Designing a nanobody against a Zn-ribbon domain-containing OB-fold protein

Target sequence: MNEKEGSDRELLEITSGEAEHVYYWHCGHYVSKFLLGLRDKKTILGIKCSRCGRVYVPPREVCGRCFATMNEWVDLGTEGTIYAFTVVKLPYIDPNTGKPIKVPRTDIYVKLEGADTCLMHWLDETDEKKISVGAKVRAVFKEHRRGTIHDIECFTQI

Starting nanobody (VHH): QVQLQESGGGLVQPGGSLRLSCAASGFTFDFYLMSWVRQAPGEGREWVSSILVDGGIAYYADSVKGRFTIARDNVKNTLYLLMDSLKSDDTAVYYCARGDNILDPDSWGQGTQVTVSS

Co-folded model of the target and the binder:
């Protein structure tokens, strides 16, 4: 048991249902800092390998190229480009809510400026003819944020 | 120990078709996003396609969209790439890759050569 534990910890345990997929592969402190950036600063944090310079989002504890432990945070802001997308038209059961997802929904991989990996999220456009790989996008943040990935409501084309 | 073994490459004429397979072992296959990545002679590795764990959502590079189809069989622990309307630009070594980020795979195999000759 290599845990964590303090009663005065600032970790956002509200990640239990909605951000569960992001949390399972990372130290709680890494995920918590990323989510606090969304909640408190309306910005997307990445982490940079001090050895090879590769910048990851979502953050990782260990670099995938050189296996160095990661500790250099980078403010990636809110803008990037669509690296890949798919418009989901067939509802499936959302494991977080137990209900069918609302369709059509556009799932995107966004390559944020300064990042070497992609962040998966939603796009507010669902007409495939109006979406292009390489299009510029910006994160749209909710007014009332709870420290989850859904503090970003969606990305929008700019 | 993660093992990924690609097969199905070969020599084909432009306009032809191939089906690549990747046999996976040493990990729980249906827990992972799987991808195909290719490397042409003298080039860096280029992401081709990825498929999510349930097989219902797939992503394609623009250069292959509409011509290639990625599929997975979670019972047989096998990833596929169905390639149609092949072009000389598709000539490359194709790698099966495991990872939860399409730009950062954590494992891949030895690759299978696809050659499209005019």
């Amino acid at each position: 048991m290599n845990e964590k534990e303090g009663s005065d910890r600032e970790l956002l345990e509200i990640t239990s249902g909605e951000a569960e997929h992001v949390y399972y592969w990372h130290c709680g402190h890494y995920v918590s800092k990323f989510l606090l950036g969304l909640r408190d600063k309306k910005t997307i944090l990445g982490i940079k390998c001090s050895r090879c310079g590769r910048v990851y989002v979502p953050p990782r504890e260990v670099c995938g190229r050189c296996f160095a432990t990661m500790n250099e945070w980078v403010d990636l802001g809110t803008e990037g480009t669509i690296y890949a997308f798919t418009v989901v038209k067939l509802p499936y059961i959302d494991p977080n809510t137990g209900k069918p997802i609302k369709v059509p929904r556009t799932d995107i991989y966004v390559k944020l400026e300064g990042a070497d990996t992609c962040l998966m999220h939603w796009l507010d456009e669902t007409d495939e003819k109006k979406i292009s790989v390489g299009a510029k996008v910006r994160a749209v943040f909710k007014e009332h944020r709870r420290g989850t990935i859904h503090d970003i409501e969606c990305f929008t084309q700019i | 120990q993660v093992q990924l073994q690609e097969s199905g490459g070969g020599l084909v004429q432009p306009g032809g078709s191939l089906r690549l397979s990747c046999a996976a072992s040493g990990f729980t296959f249906d827990f992972y996003l799987m991808s195909w990545v290719r490397q042409a002679p003298g080039e860096g590795r280029e992401w081709v396609s990825s498929i999510l764990v349930d097989g219902g959502i797939a992503y394609y590079a623009d250069s292959v969209k509409g011509r290639f189809t990625i599929a997975r069989d979670n019972v047989k622990n096998t990833l596929y790439l169905l390639m149609d309307s092949l072009k000389s630009d598709d000539t490359a070594v194709y790698y099966c890759a495991r990872g939860d980020n399409i730009l950062d795979p954590d494992s891949w195999g030895q690759g299978t050569q696809v050659t499209v000759s005019s």

The site on this OB-fold protein spans several strands and their neighbouring loops. Residues are numbered sequentially along each chain, without an antibody numbering scheme. From the binder's CDR2, Y59 lies against target A84, F85, T86 and Y109, and I57 meets target V88. In the framework, W47 rests on target Y83 and A84, and D62 on target V133. CDR3 residues 101 to 104 reach target Y83, Y109, T117 and C118, along with a basic patch around R54 and R60.

Every structure and outcome here is computed, and none has been confirmed by experiment. Each mutant is built on and compared with the current lead, initially the starting nanobody.

Mutant 1. Do D100L, L103S and D104M together damage the predicted interface? Result: Yes, binding likely suffers greatly. In the lead, binder L103 sits against target Y83, K111, T117 and C118, while D104 forms salt bridges with target R54 and R60. Binder D100 has no stable contact. Losing both a hydrophobic side chain and a paired charge could explain the drop, though their shares cannot be separated.

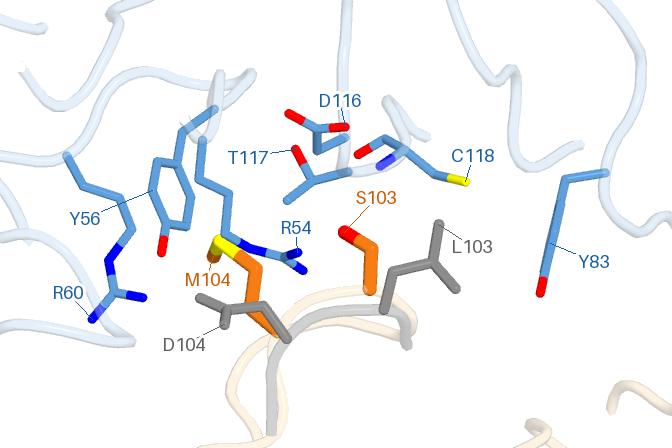
L103S and D104M overlaid on the lead's pose, with old side chains gray, new ones orange, and target residues including R54, R60 and Y83 blue. Only one of the repeated predictions is pictured each time, with dashes for its possible hydrogen bonds; the text follows the consensus of the predictions, so the two can differ.

Mutant 2. Is N101Q predicted to make the nanobody bind better? Result: No, it is predicted to bind far worse. Binder N101 touches target T117 and hydrogen bonds to the backbone of C118. Glutamine keeps the amide but holds it one carbon farther out, which may spoil that geometry in this lead.

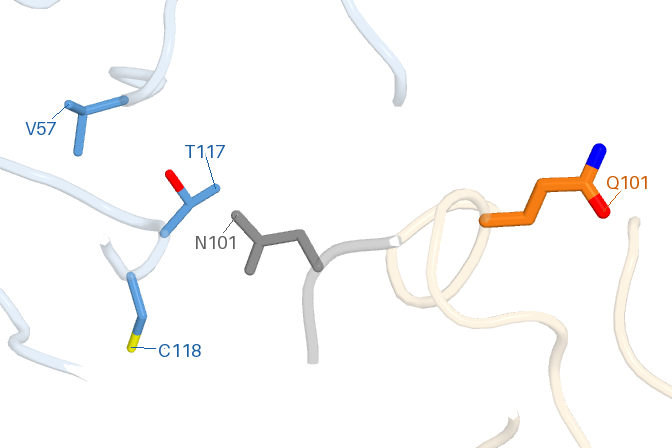
N101Q overlaid on the lead's pose, near target V57, T117 and C118.

Mutant 3. Should the N101V mutant bind less or more avidly than the current lead? Result: Much less avidly, by prediction. Valine's branched, nonpolar side chain cannot reproduce the hydrogen bond to the backbone of target C118, a plausible reason for the loss.

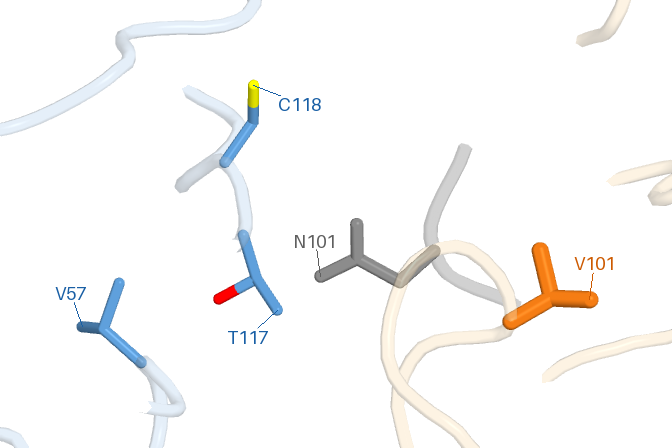
N101V beside target V57, T117 and C118.

Mutant 4. With L33Y, I57L and Y59W, is the modelled binder stronger or weaker than the current lead? Result: Far weaker in the model. Binder L33 only grazes target Y109, whereas I57 and Y59 cover the target strand from A84 to V88. Larger rings might crowd this surface, but the mutant has no reliable pose to show which change is responsible.

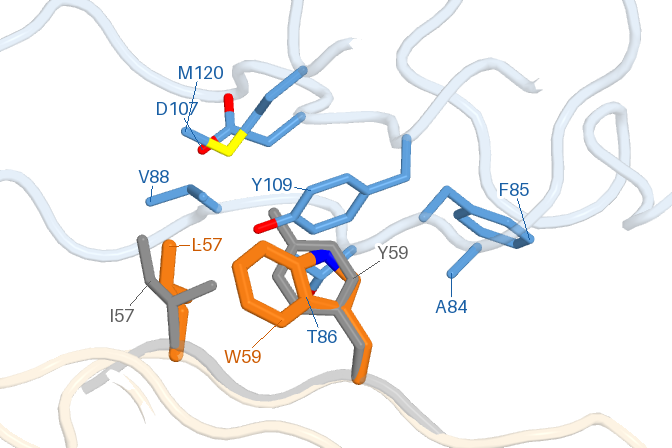
Y59W and I57L overlaid on the lead's pose, near target F85, T86, V88 and Y109.

Mutant 5. Does L103H improve predicted binding? Result: No, predicted binding becomes much worse. Binder L103 nestles among target Y83, K111, T117 and C118 while its backbone hydrogen bonds to target R54. A flat, polar imidazole probably fills that space less well than leucine.

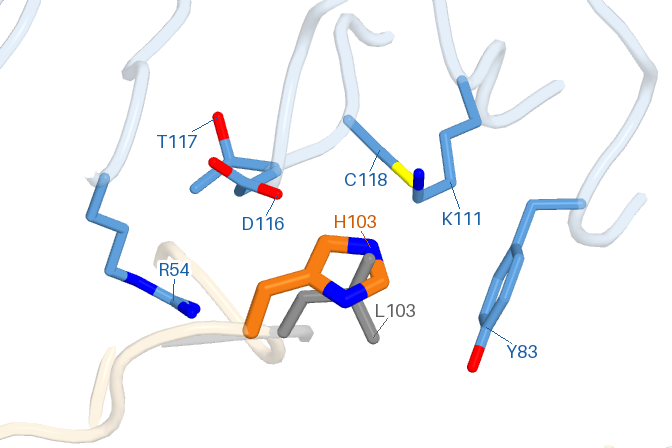
L103H overlaid on the lead's pose, near target R54, Y83, K111 and C118.

Mutant 6. Should I expect D30S, F31D and L52V to boost binding? Result: No, expect a steep decline. Binder D30 and F31, in CDR1, make no lasting contact, and L52 merely brushes target Y109. These contacts do not explain so large an effect.

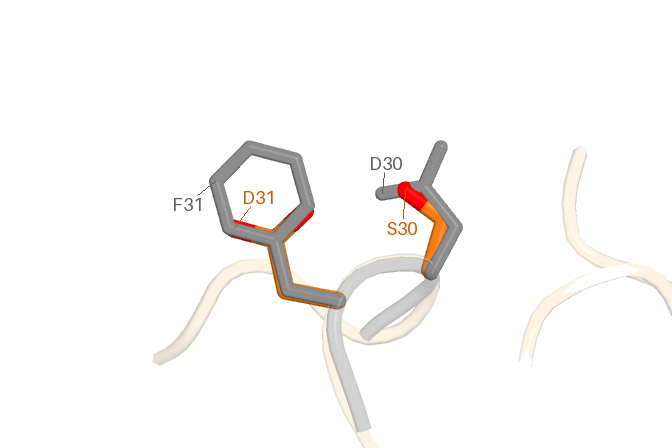
F31D and D30S overlaid on the lead's pose, with no target residue close enough to draw.

Mutant 7. Does I57F harm the modelled interface? Result: Yes, binding likely suffers. Binder I57 makes an aliphatic contact with target V88. Phenylalanine is also hydrophobic, so the trouble may lie in the size and shape of its ring.

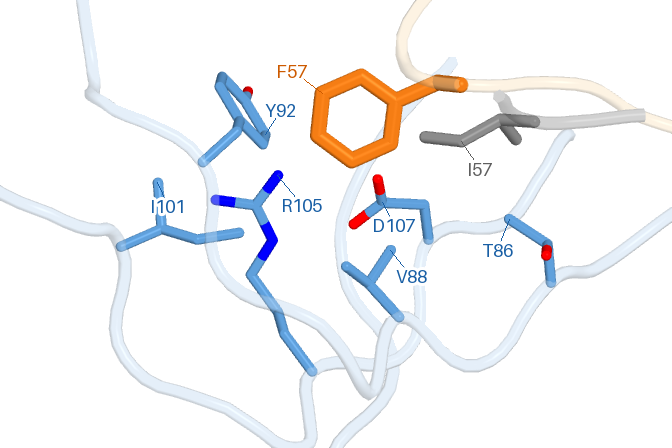
I57F beside target T86, V88 and Y92.

Mutant 8. Is I102M expected to tighten binding? Result: No, binding is expected to be far weaker. Binder I102 rests against the target rings Y83 and Y109. Methionine is longer and more flexible, which suggests that a compact, branched shape matters here as well as hydrophobicity.

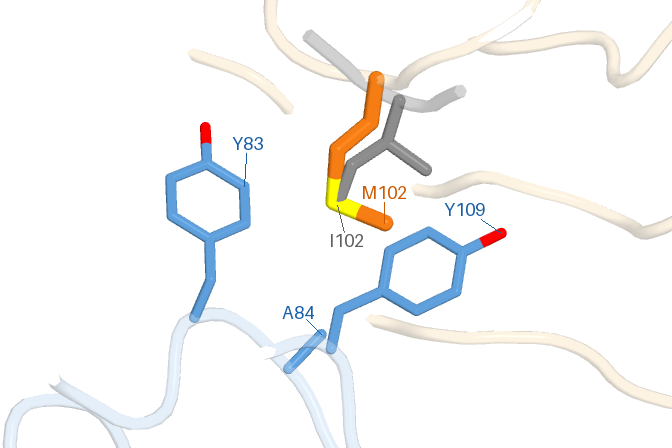
I102M beside target Y83, A84 and Y109.

Mutant 9. With I57L, Y59R and L103A, is the nanobody predicted to bind less or more avidly than the lead? Result: The prediction is much less avidly. The changes reshape the side chain facing target V88, put a charge where an aromatic ring meets target F85 and Y109, and remove most of the leucine beside target Y83. Any of them could weaken the packing.

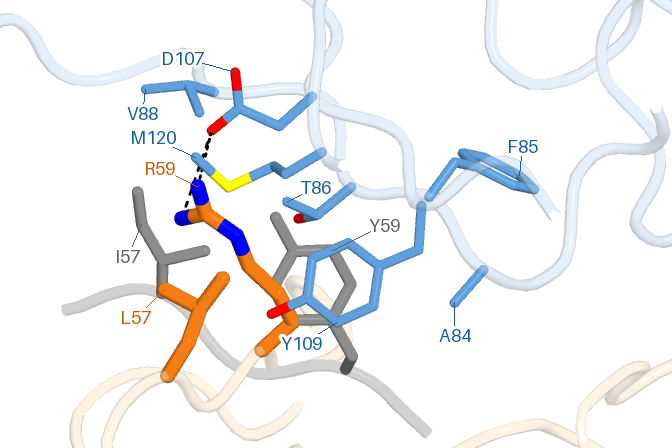
Y59R and I57L beside target F85, T86, V88 and Y109.

Mutant 10. Which better describes the mutant with Y59F, I102V and L103T: a stronger predicted binder, or a weaker one? Result: A much weaker one, as computed. Binder position 59 loses a hydroxyl, 102 loses a carbon, and 103 becomes smaller and polar. Together these may loosen the fit around target Y83 and Y109, though no single change is isolated.

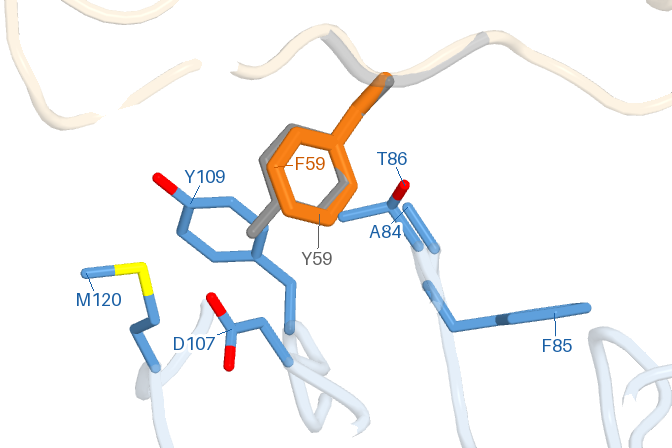
Y59F overlaid on the lead's pose, near target F85, T86, D107 and Y109.

Mutant 11. Does L33R improve modelled binding? Result: No, modelled binding gets worse. Binder L33 has only a glancing contact with target Y109. A long, charged side chain may be hard to accommodate there, but the mutant's placement is too uncertain to tell.

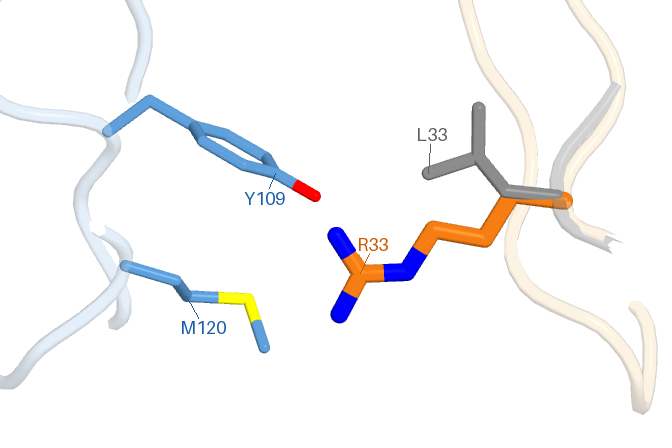
L33R overlaid on the lead's pose, near target Y109 and M120.

Mutant 12. Should I expect a boost from N101S? Result: No, expect binding to decline. Serine can hydrogen bond but may be too short to reach the backbone of target C118 as asparagine does. The loss is milder than with glutamine or valine, perhaps because a small polar group disturbs this pose less. The starting nanobody remains the lead.

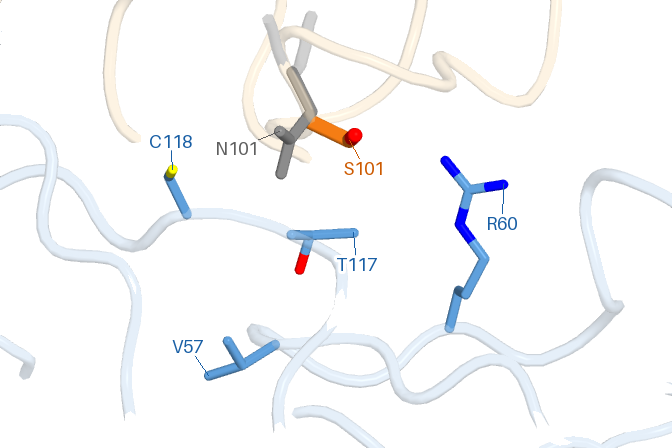
N101S beside target V57, R60, T117 and C118.

Mutant 13. Does P105Y damage the predicted interface? Result: No, it likely benefits binding, and this mutant becomes the current lead. Neither proline nor tyrosine at binder position 105 holds a steady contact, yet the pose shifts. Binder N101 trades its packing against target T117 for Y109. Binder D104 picks up target T117 and gives up its salt bridge to R54, keeping the one to R60. The gain seems indirect: replacing a rigid proline may let CDR3 settle differently.

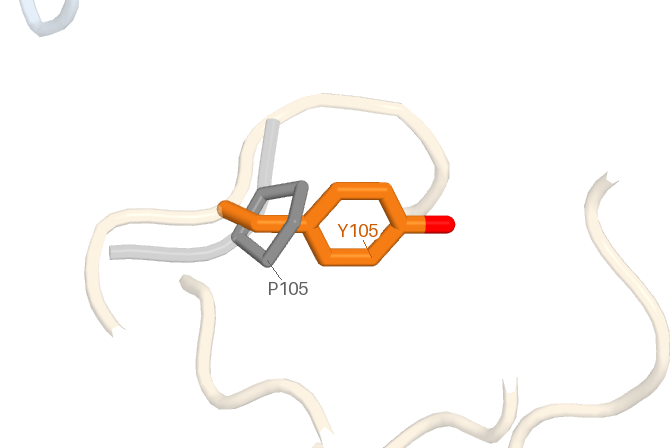
P105Y, with no target residue close enough to draw.

Mutant 14. Is L103K predicted to make the nanobody bind better? Result: No, it is predicted to bind far worse. In the new lead, binder L103 still lies against target Y83, K111 and C118. Lysine would bring a positive charge near target K111 and R54. As with histidine, the likely problem is a polar group in a spot suited to leucine.

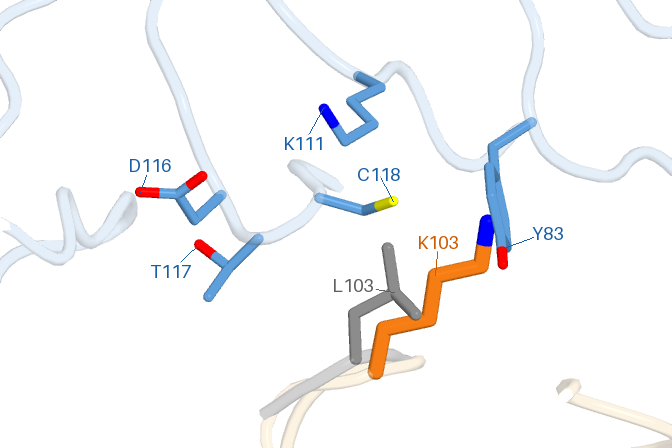
L103K overlaid on the lead's pose, near target Y83, K111 and C118.

Mutant 15. With F31D, L52I and N101Q, should the nanobody bind less or more avidly than the current lead? Result: More avidly, by prediction, and all three changes join P105Y in the lead. Binder position 31 still lacks a stable contact, and 52 still just skims target Y109. Where binder N101 touches target Y109 and C118 and bonds to the C118 backbone, Q101 leans on target P58. Binder I102 now meets target C118, with a hydrogen bond between their backbones. N101Q alone, and F31D in another combination, lower predicted binding in the starting nanobody, so context evidently matters. The shifted pose may make room for glutamine, but no one change can take the credit.

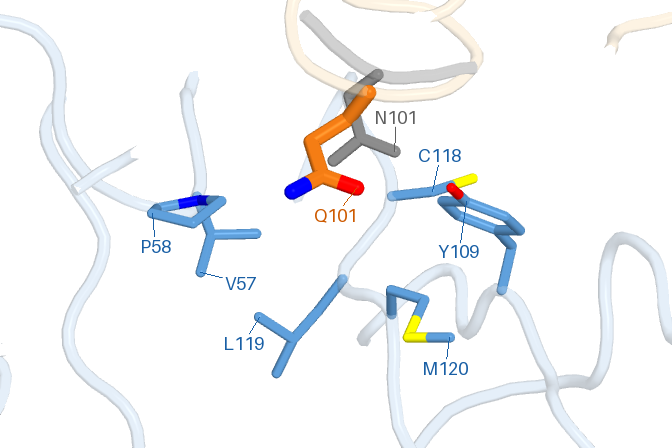
N101Q beside target P58, Y109, C118 and M120.

Mutant 16. Is the Y59Q mutant a stronger or weaker predicted binder than the lead? Result: Far weaker in the model. Binder Y59 spreads across target A84, F85, T86, D107 and Y109. A flexible amide probably cannot cover that surface as a broad ring does.

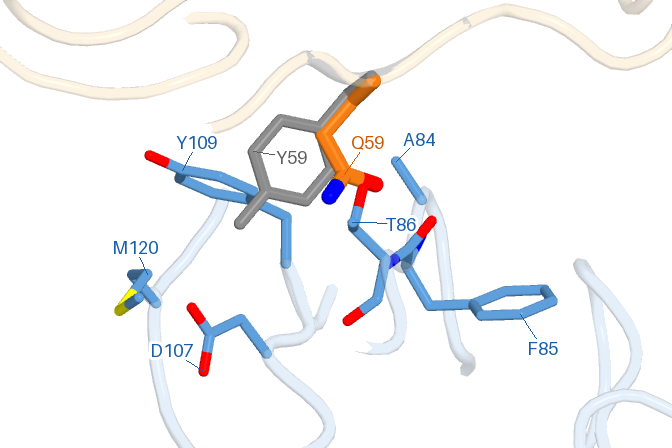
Y59Q overlaid on the lead's pose, near target A84, F85, T86, D107 and Y109.

Mutant 17. Does G55T improve predicted binding? Result: Yes, the predicted gain is large, and the change is kept. Binder G55 has no steady contact, whereas threonine reaches target Y92 in a loop. Binder Q101 also gains a hydrogen bond to the backbone of target M120. The benefit may come both from widening the CDR2 footprint and from seating CDR3 better.

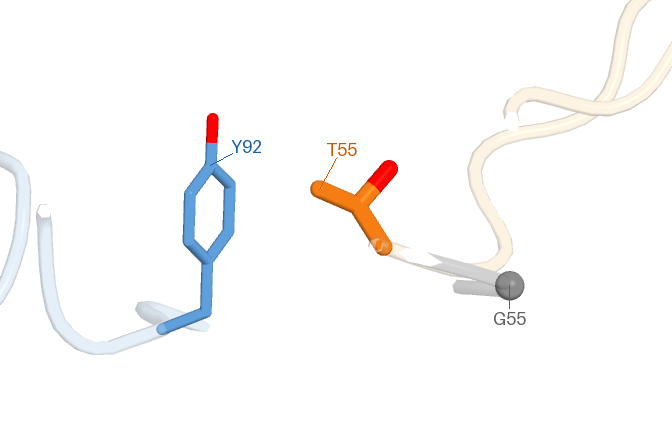
G55T beside target Y92.

The best design overall is mutant 17, which carries F31D, L52I, G55T, N101Q and P105Y. Its interface is modelled with confidence, and it is predicted to bind far better than the start.

Final sequence: QVQLQESGGGLVQPGGSLRLSCAASGFTFDDYLMSWVRQAPGEGREWVSSIIVDTGIAYYADSVKGRFTIARDNVKNTLYLLMDSLKSDDTAVYYCARGDQILDYDSWGQGTQVTVSS

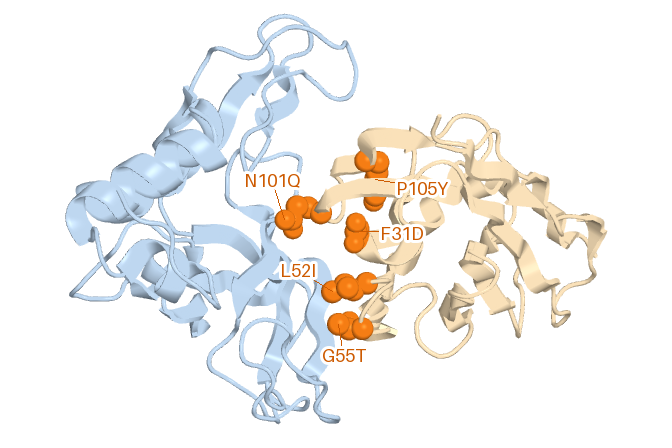
The whole final complex, with the target pale blue, the binder pale orange, and side chains that differ from the start as orange spheres.

What does this target want from a binder? The predictions favor closely fitted hydrophobic side chains over its strands: binder Y59 across target A84 to T86 and Y109, I57 against V88, and I102 and L103 around Y83 and C118. Framework W47 adds to this surface but is never varied. Backbone hydrogen bonds link binder A58, I102 and L103 to target T86, C118 and R54, respectively. Acidic binder D104 pairs with target R60, although its contribution is never tested alone.

Around that core, the predictions favor threonine at binder position 55 to reach target Y92, and tyrosine over proline at 105. Position 101 suits an amide whose length depends on context: asparagine in the starting nanobody, glutamine in the final combination. They argue against histidine or lysine at 103, methionine at 102, phenylalanine at 57, glutamine at 59 and arginine at 33.